Our binder, an antibody Fv, covers a largely helical surface of a DUF86 domain-containing protein from Cyanobacteriota, where nonpolar side chains lie among acidic and other polar ones.

The target sequence: MSQLNREAILSKLSRMVDRLDSLKRFEAISLSAYLEDEDCQLIVERQLELLIQSALDINKAFLKRATSPKNSAAISNYESFMVMGELGFLPPTLAQAIAPSGSFRNVLAHDYDDIDADQVYAALQKALTQYPQYVRAIHTYLDTLED

The starting design: VH: EVQLQESGPSLVKPSQTLSLTCSVTGDSVEFGKWSWIRKFPGNKLEYMGYIMEFGRTDYHPSLKSRISITRDTSKNQYYLQLNSVTTEDTATYYCASALLDVWGAGTTVTVSS VL: DIVLTQSPATLSVTPGDSVSLSCRASQSVQKWLHWYQQKSHESPRLLIKYASSLESGIPSRFSGSGSGTDFTLSINSVETEDFGMYFCQQAFQPISTFGGGTKLEIK

Computed backbone of the complex, before any changes:
């Protein structure tokens, strides 16, 4: 609690829930319908990017205080989730499952011309399962710090 | 740059308590996870336990009845206490950072009468 | 407890050889497996994390592979500085365990 800005983290978690609720509108969309709807693709791409970035920002805040400064600056997006699992901030099985989304965020942010709608569709389906668990895990950890 | 350094006695008698200090520079022991590991003669490594934020600890099951890991954030140190030692506790003791990526130099402790 | 079994116990090679060291876990540790090198009179040095990620500053001739229960550390073209002990460590459990080690020695 004293080493983390608890209120800032809780605010990010709340926004992540809002983004998950927004993305849930597209949960039942078929792949063929998704591939034909460019407006849906843009919304999903942007919301996924922001959702994943929020988690990466939370990871960075935790790891900046929990690891050496040299290592925290060098940790990749993928690895940031793995380290969160190793240090007990996330269940290790969740950490391993969600870590590829850190690498995927780089594609969404930097490789605009090469974004594969099939991959975004698959990432949407995974994110709707994984990120509610991430939010709960971080919230649970923060609750253990309550005093 | 993070550095860890163990200190304490090199010789302890059976049935006594082994007490070691890890001095940490370049990071704070208040945050994160801080570990003790030992290496027996014959090159066998054993993870003994850790202390983390808010003084939370966890220990190797075989040591739980006689181990204690504590810290002093004002001195930026954390400690190992191992009660009722036997000659089988003769080992090189290391302190290490959360990811076991930074280790102290190690201190050899002999338990002998 | 998760037991890590390393094989072979000793591996004698000539500089320039390529080698593989094995670590087998008694139950799945997924990708939570790290590799360390320890030379005489030194503390352990992290080489590979999460089964396959090379630690910063470690030569690219080192690589790791595997997931679940079977893991391999590979060294392409062994150099004289590579001789020493190699340990695997599982980080799947909060209290981790180490393998018994493989000694890499000059033939």
């Amino acid at each position: 609690m004293s080493q983390l800005n608890r209120e800032a983290i809780l605010s990010k978690l709340s926004r992540m829930v809002d983004r998950l609720d927004s993305l849930k509108r597209f949960e039942a969309i078929s792949l063929s319908a998704y591939l034909e709807d460019e407006d849906c693709q843009l919304i999903v791409e942007r919301q996924l990017e922001l959702l994943i970035q929020s988690a990466l920002d939370i990871n960075k805040a935790f790891l900046k205080r929990a690891t050496s400064p040299k290592n925290s600056a060098a940790i990749s997006n993928y690895e940031s989730f793995m380290v969160m699992g190793e240090l007990g901030f996330l269940p290790p099985t969740l950490a391993q499952a969600i870590a590829p989304s850190g690498s995927f965020r780089n594609v969404l942010a930097h490789d605009y011309d090469d974004i594969d709608a099939d991959q975004v569709y698959a990432a949407l389906q995974k994110a709707l399962t994984q990120y509610p668990q991430y939010v709960r895990a971080i919230h649970t950890y923060l609750d253990t710090l309550e005093d | 740059e993070v550095q860890l350094q163990e200190s304490g006695p090199s010789l302890v008698k059976p049935s006594q308590t082994l007490s070691l200090t890890c001095s940490v520079t370049g990071d704070s022991v208040e945050f994160g996870k801080w570990s003790w590991i030992r290496k027996f003669p014959g090159n066998k490594l054993e993870y003994m336990g850790y202390i983390m934020e808010f003084g939370r600890t966890d220990y190797h099951p075989s040591l739980k009845s006689r181990i204690s890991i504590t810290r002093d954030t004002s001195k930026n140190q954390y400690y190992l206490q191992l009660n009722s030692v036997t000659t089988e506790d003769t080992a090189t003791y290391y302190c290490a950072s959360a990811l076991l990526d930074v280790w102290g130099a190690g201190t050899t402790v002999t338990v002998s009468s | 407890d998760i037991v890590l079994t390393q094989s072979p116990a000793t591996l004698s090679v000539t500089p320039g050889d390529s080698v593989s060291l094995s670590c087998r876990a008694s139950q799945s540790v997924q990708k939570w497996l790290h590799w360390y090198q320890q030379k005489s009179h030194e503390s352990p040095r992290l080489l590979i994390k999460y089964a396959s990620s090379l630690e910063s500053g470690i030569p690219s001739r080192f690589s790791g592979s595997g997931s679940g229960t079977d893991f391999t550390l590979s060294i392409n073209s062994v150099e004289t500085e590579d001789f020493g002990m190699y340990f695997c460590q599982q980080a799947f459990q909060p209290i981790s365990t180490f393998g018994g080690g493989t000694k890499l020695e000059i033939k």

All the structures and binding outcomes we discuss come from computer prediction, with nothing measured. H: and L: mark the binder's heavy and light chains, and residues without a prefix belong to the target. Numbering runs sequentially along each chain. Each design is made from, and compared with, the best so far, our baseline.

## Design 1

We begin with H:L99F and L:Q30K. In CDR-H3, H:L99 rests against V83, E86 and L87, while L:Q30 in CDR-L1 hydrogen-bonds to T93 and leans on Q96.

Predicted binding is far weaker. The phenylalanine touches T67, V83 and L87 but no longer E86, and the lysine keeps only Q96. Either the bulkier ring or the new charge could be responsible.

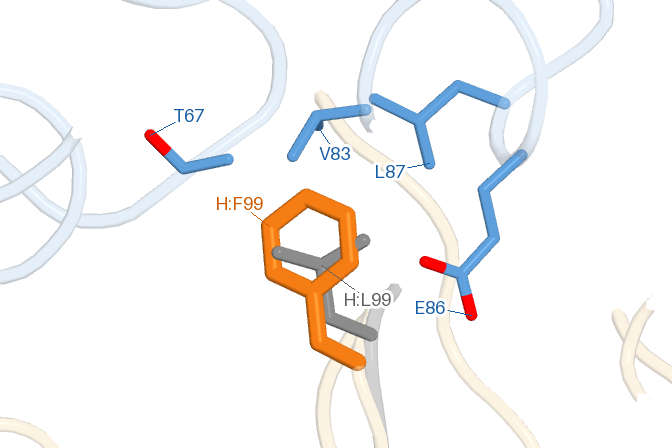
H:L99F beside T67, V83, E86 and L87, with the old side chain gray, the new one orange and the target's residues blue. Here and below, any dashes link polar atoms that lie close in one sampled model; the text goes by what most predictions agree on, which may be fewer bonds.

## Design 2

Next is H:G26T, at a CDR-H1 glycine with no steady hold on the target.

Predicted binding is essentially unchanged. Threonine finds no partner either, so we keep glycine.

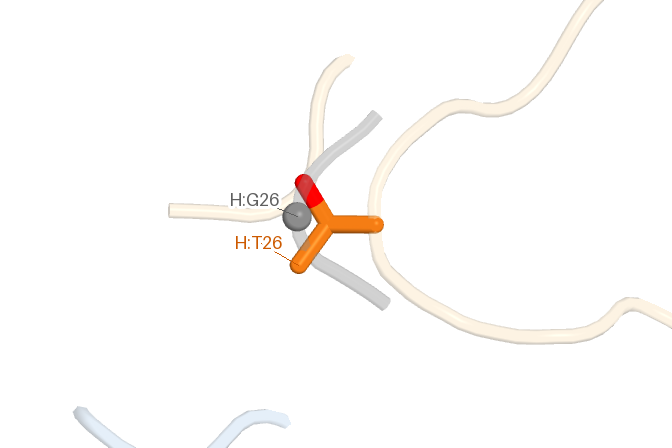
H:G26T, with no target residue near enough to draw.

## Design 3

H:G26Y puts a large aromatic ring in place of that same unengaged glycine.

The calculation has no real preference. Even tyrosine makes no lasting contact, which suggests that this position lies outside the interface.

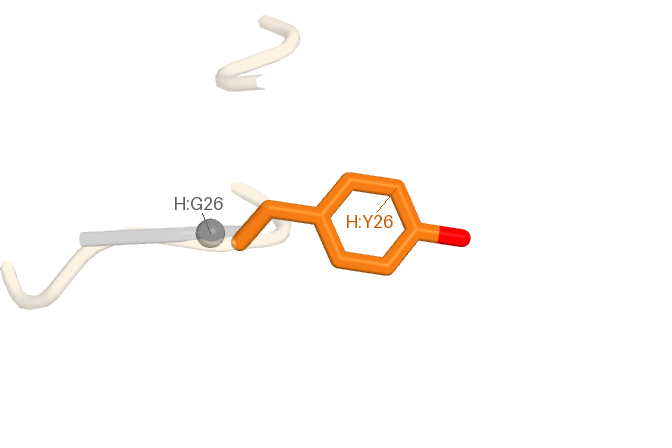
H:G26Y, with the target too distant to be drawn.

## Design 4

Now we combine H:F54Y and L:Y50E. H:F54 in CDR-H2 lies against M1 and L145, and L:Y50 in CDR-L2 covers M82 and hydrogen-bonds to E86.

The pair is strongly disfavored by the calculation, which cannot place the binder reliably. Glutamate may be repelled by the acidic E86, but we cannot separate that from the added hydroxyl on the heavy chain.

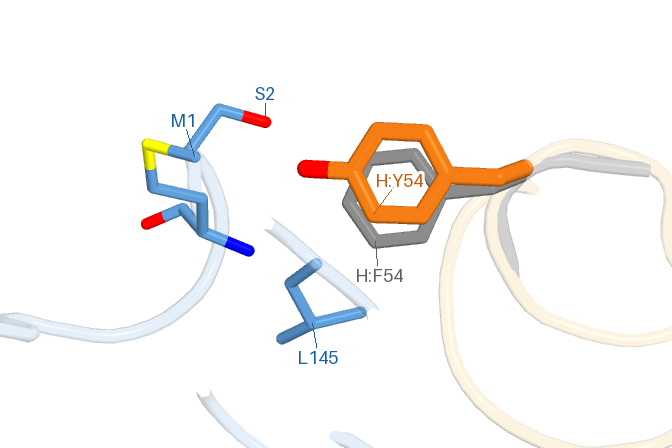
H:F54Y laid onto the baseline's pose, near M1, S2 and L145.

## Design 5

Here the mutations are H:G32Y in CDR-H1 and H:E53T in CDR-H2. The glycine just grazes R65 and A66, and the glutamate hydrogen-bonds to Y141.

This is a much poorer predicted binder. The tyrosine settles against R65 and A66, and H:F54 gains T144, but the threonine hardly reaches Y141. The lost hydrogen bond may outweigh the added packing, or the loop may need its glycine.

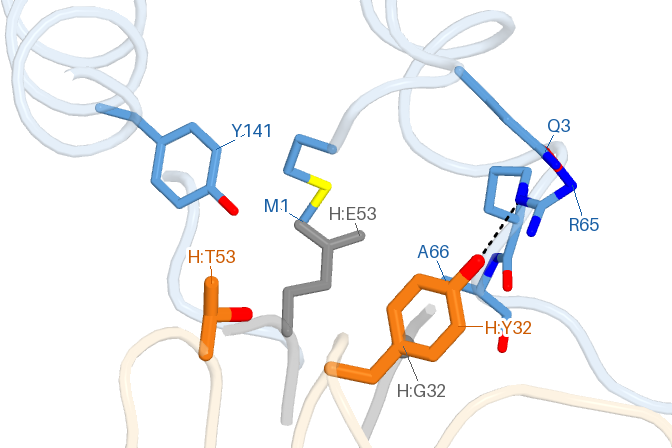
H:G32Y and H:E53T with M1, Q3, R65, A66 and Y141.

## Design 6

L:H34N replaces a CDR-L1 histidine that both presses against E86 and hydrogen-bonds to it.

The mutation is predicted to weaken binding. Asparagine only brushes E86, and L:A91 loses its contact there too. Although asparagine can donate hydrogen bonds, it is probably too short to take over here.

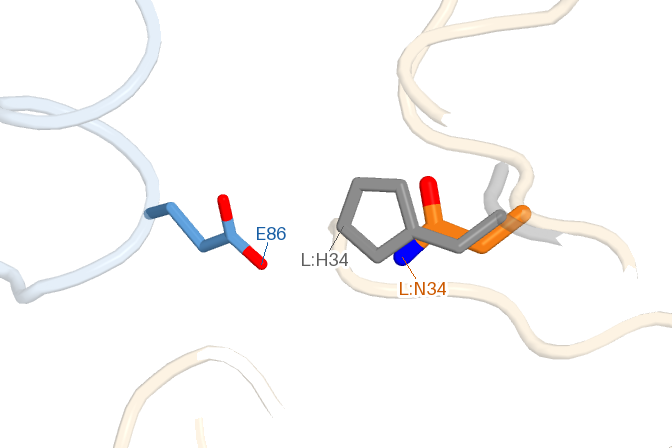
L:H34N next to E86.

## Design 7

H:E30K reverses the charge of a CDR-H1 residue that has no consistent target contact.

Predicted binding stays about level. Lysine is equally unattached, so charge seems to matter little here, and the glutamate remains.

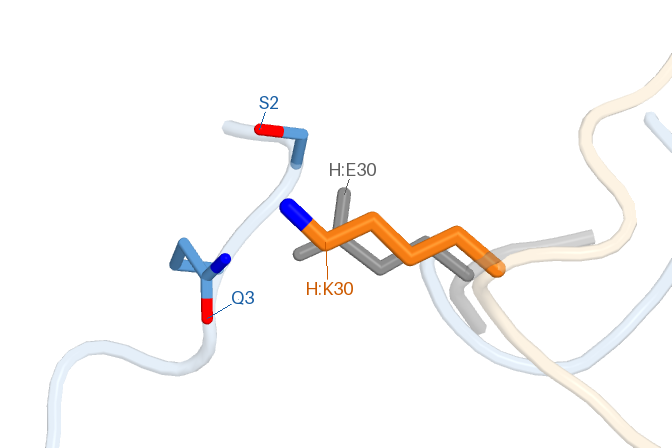
H:E30K near S2 and Q3.

## Design 8

We turn to H:D27A with H:L99G. The aspartate, in CDR-H1, skims T67, S68 and P69, and the leucine sits on V83, E86 and L87.

The calculation disfavors this design. Alanine has no steady contact, glycine scarcely meets E86, and L:A91 comes away from E86. Removing leucine from a partly nonpolar patch is a plausible cause, though it is not tested alone.

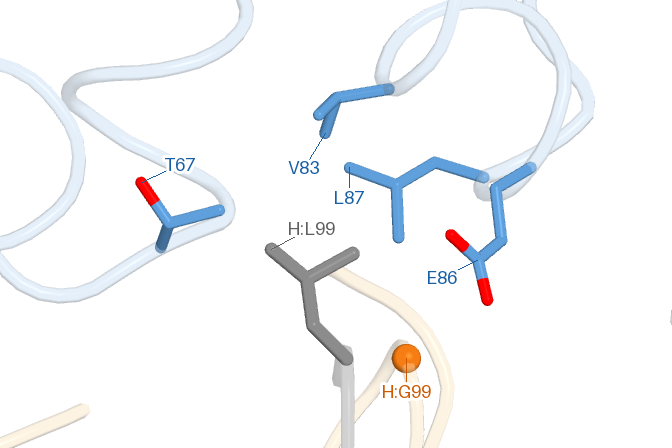
H:L99G with T67, V83, E86 and L87.

## Design 9

This design pairs H:D27Q, at the aspartate skimming T67 to P69, with L:K49R, at a framework lysine that forms a salt bridge with E79.

Predicted binding is much the same. Glutamine lightly touches R65 through S68, H:F31 picks up S2, and arginine gives up the salt bridge and merely grazes E86. The bridge may be dispensable, or its loss may be offset. We adopt neither mutation.

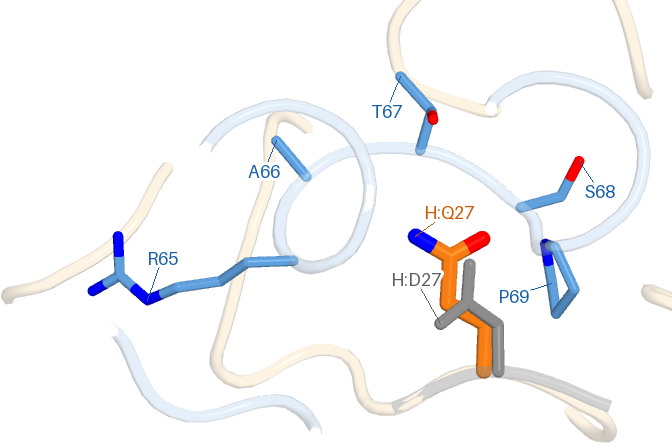
H:D27Q alongside R65, A66, T67, S68 and P69.

## Design 10

H:M52R and H:F54V both fall in CDR-H2. The methionine has only a glancing contact with L87, and the phenylalanine lies on M1 and L145.

Predicted binding is stronger, and this becomes our baseline. Arginine hydrogen-bonds to the backbone of L87, while valine keeps L145 and releases M1. H:F31 also gains A66 and F89, and H:E53 gains L145. Arginine is a long donor well suited to a backbone carbonyl, and the smaller valine may let the loops settle, but the credit belongs to the pair.

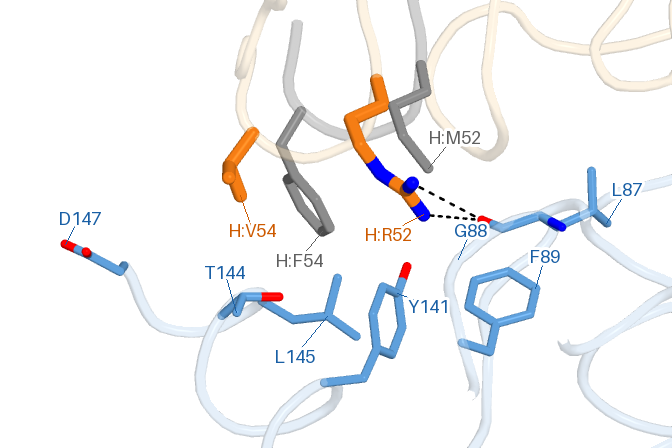
H:F54V and H:M52R with L87, G88, F89, Y141, T144, L145 and D147.

## Design 11

L:Q30T shortens the glutamine that hydrogen-bonds to T93 and leans on Q96.

The result is a poorer predicted binder. Threonine stays against Q96 and hydrogen-bonds to it in place of T93. L:F92 in CDR-L3 shifts from P92 to T93, and H:L99 loses a contact it has with T67 in this baseline. The shorter side chain may disturb how neighboring loops sit.

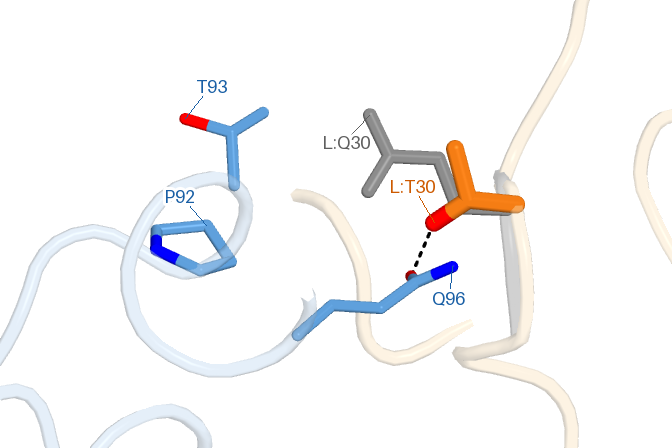
L:Q30T near P92, T93 and Q96.

## Design 12

With L:Y50S we replace a tyrosine that now spreads across E79, M82, V83 and E86, hydrogen-bonding to the last.

This is predicted to weaken binding greatly. Serine hardly touches M82, H:F31 loses A66 and F89, and L:Q30 lifts off Q96. A hydroxyl alone seems insufficient: the ring probably both covers the helix and carries that hydroxyl to E86.

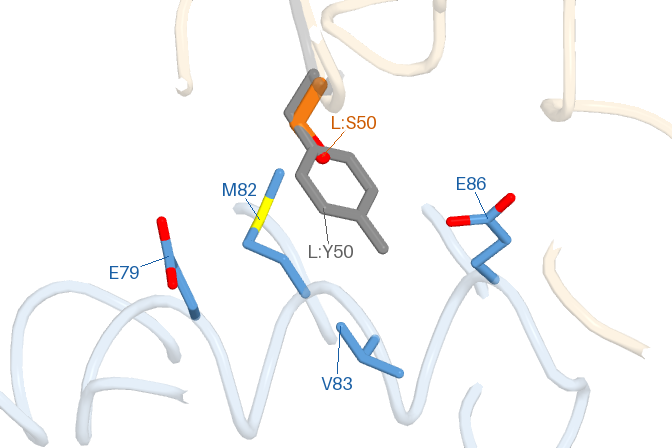
L:Y50S facing E79, M82, V83 and E86.

## Design 13

H:E30F changes a glutamate that, in the current baseline, rests against M1.

The calculation heavily disfavors it and finds no dependable binding position, leaving no contacts to explain why. Since lysine is tolerated in the earlier baseline, this site may prefer a flexible, polar side chain.

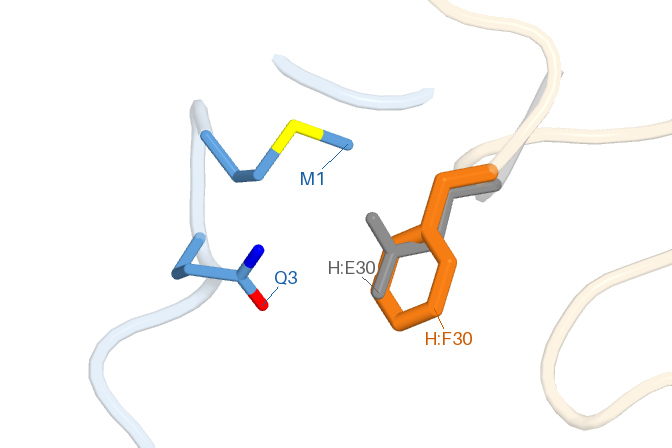
H:E30F laid onto the baseline's pose, near M1 and Q3.

## Design 14

L:Q30S returns us to the glutamine that engages T93 and Q96.

Predicted binding is weaker. Serine barely reaches Q96, and although L:W32 gains packing and a hydrogen bond there, L:F92 again loses P92. Threonine and serine together suggest that glutamine's length helps keep this edge of the interface in place.

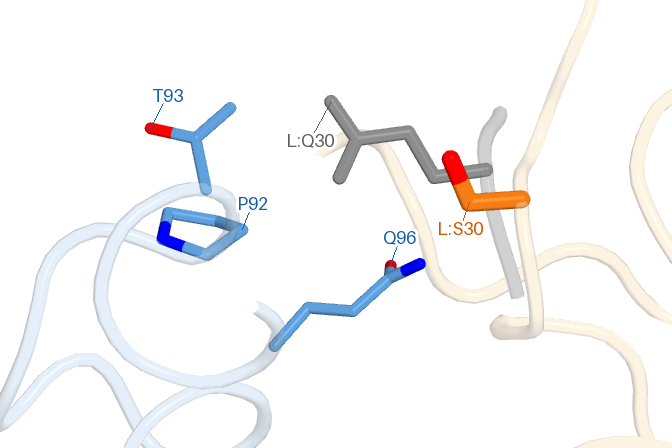
L:Q30S with P92, T93 and Q96.

## Design 15

L:W32F trims the CDR-L1 tryptophan that covers M82, G85, E86, P92 and A95.

The calculation favors it, and we carry it forward as the baseline. Phenylalanine keeps all of that footprint except A95. Elsewhere, H:R56 meets T144 and hydrogen-bonds to its backbone, and H:F31 trades F89 for M1. H:K33 loses L87, and L:Q30 loses its hydrogen bond to T93, so that bond appears nonessential. The smaller ring may allow the whole Fv to sit a little differently.

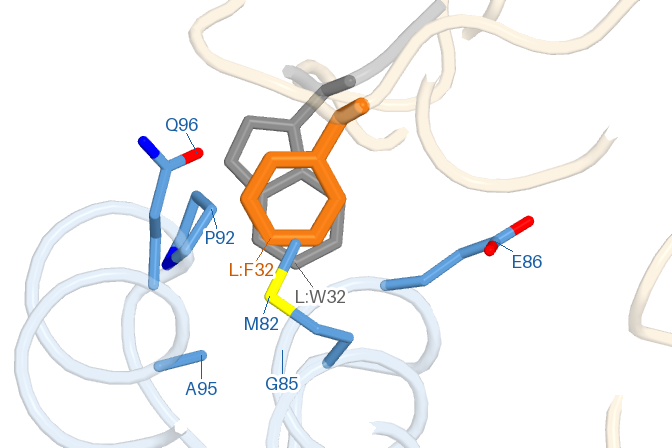
L:W32F against M82, G85, E86, P92, A95 and Q96.

## Design 16

L:K31Q alters a CDR-L1 lysine that lies against Q96 and makes a backbone hydrogen bond with it.

Predicted binding hardly moves, so lysine stays. Glutamine preserves both interactions and adds a hydrogen bond to Y78, which may gain little over bonding to water.

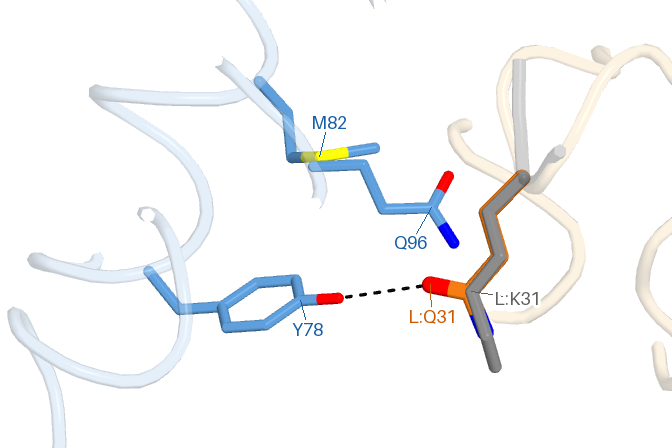
L:K31Q near Y78, M82 and Q96.

## What the target wants

Our best design carries H:M52R, H:F54V and L:W32F. It is a far better predicted binder than the start, with a confidently modelled interface.

Its sequence: VH: EVQLQESGPSLVKPSQTLSLTCSVTGDSVEFGKWSWIRKFPGNKLEYMGYIREVGRTDYHPSLKSRISITRDTSKNQYYLQLNSVTTEDTATYYCASALLDVWGAGTTVTVSS VL: DIVLTQSPATLSVTPGDSVSLSCRASQSVQKFLHWYQQKSHESPRLLIKYASSLESGIPSRFSGSGSGTDFTLSINSVETEDFGMYFCQQAFQPISTFGGGTKLEIK

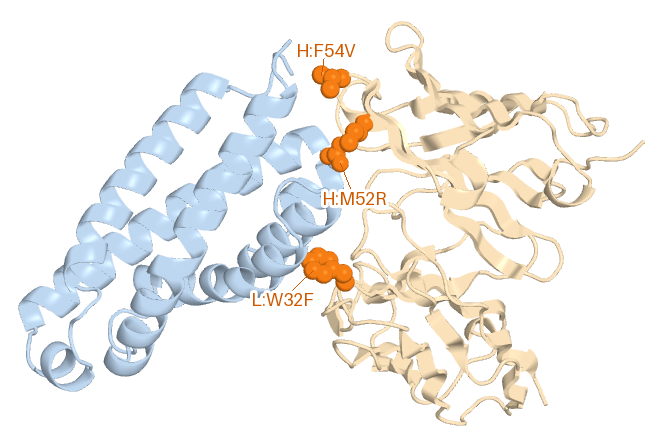
The whole final complex, with the target pale blue, the binder pale orange and the side chains changed from the start as orange spheres.

The predictions favor a binder built around E86 and its nonpolar neighbors. L:Y50 and L:H34 supply rings that hydrogen-bond to the glutamate, and L:F32 suits the surface from M82 to P92 better than tryptophan. H:L99 covers V83 and L87, although its alternatives are tested only in pairs.

Farther out, the calculations favor the long H:R52 reaching the L87 backbone together with the compact H:V54, and a full-length glutamine at L:Q30. The final model also has H:E53 hydrogen-bonding to Y141, H:R56 to T144 and H:D101 to N71.

They argue against shortening L:Y50, L:H34 or L:Q30, and against phenylalanine in place of H:E30. The substitutions tried at H:G26 and L:K31 make little predicted difference, a reminder that a bigger side chain or an extra hydrogen bond need not help.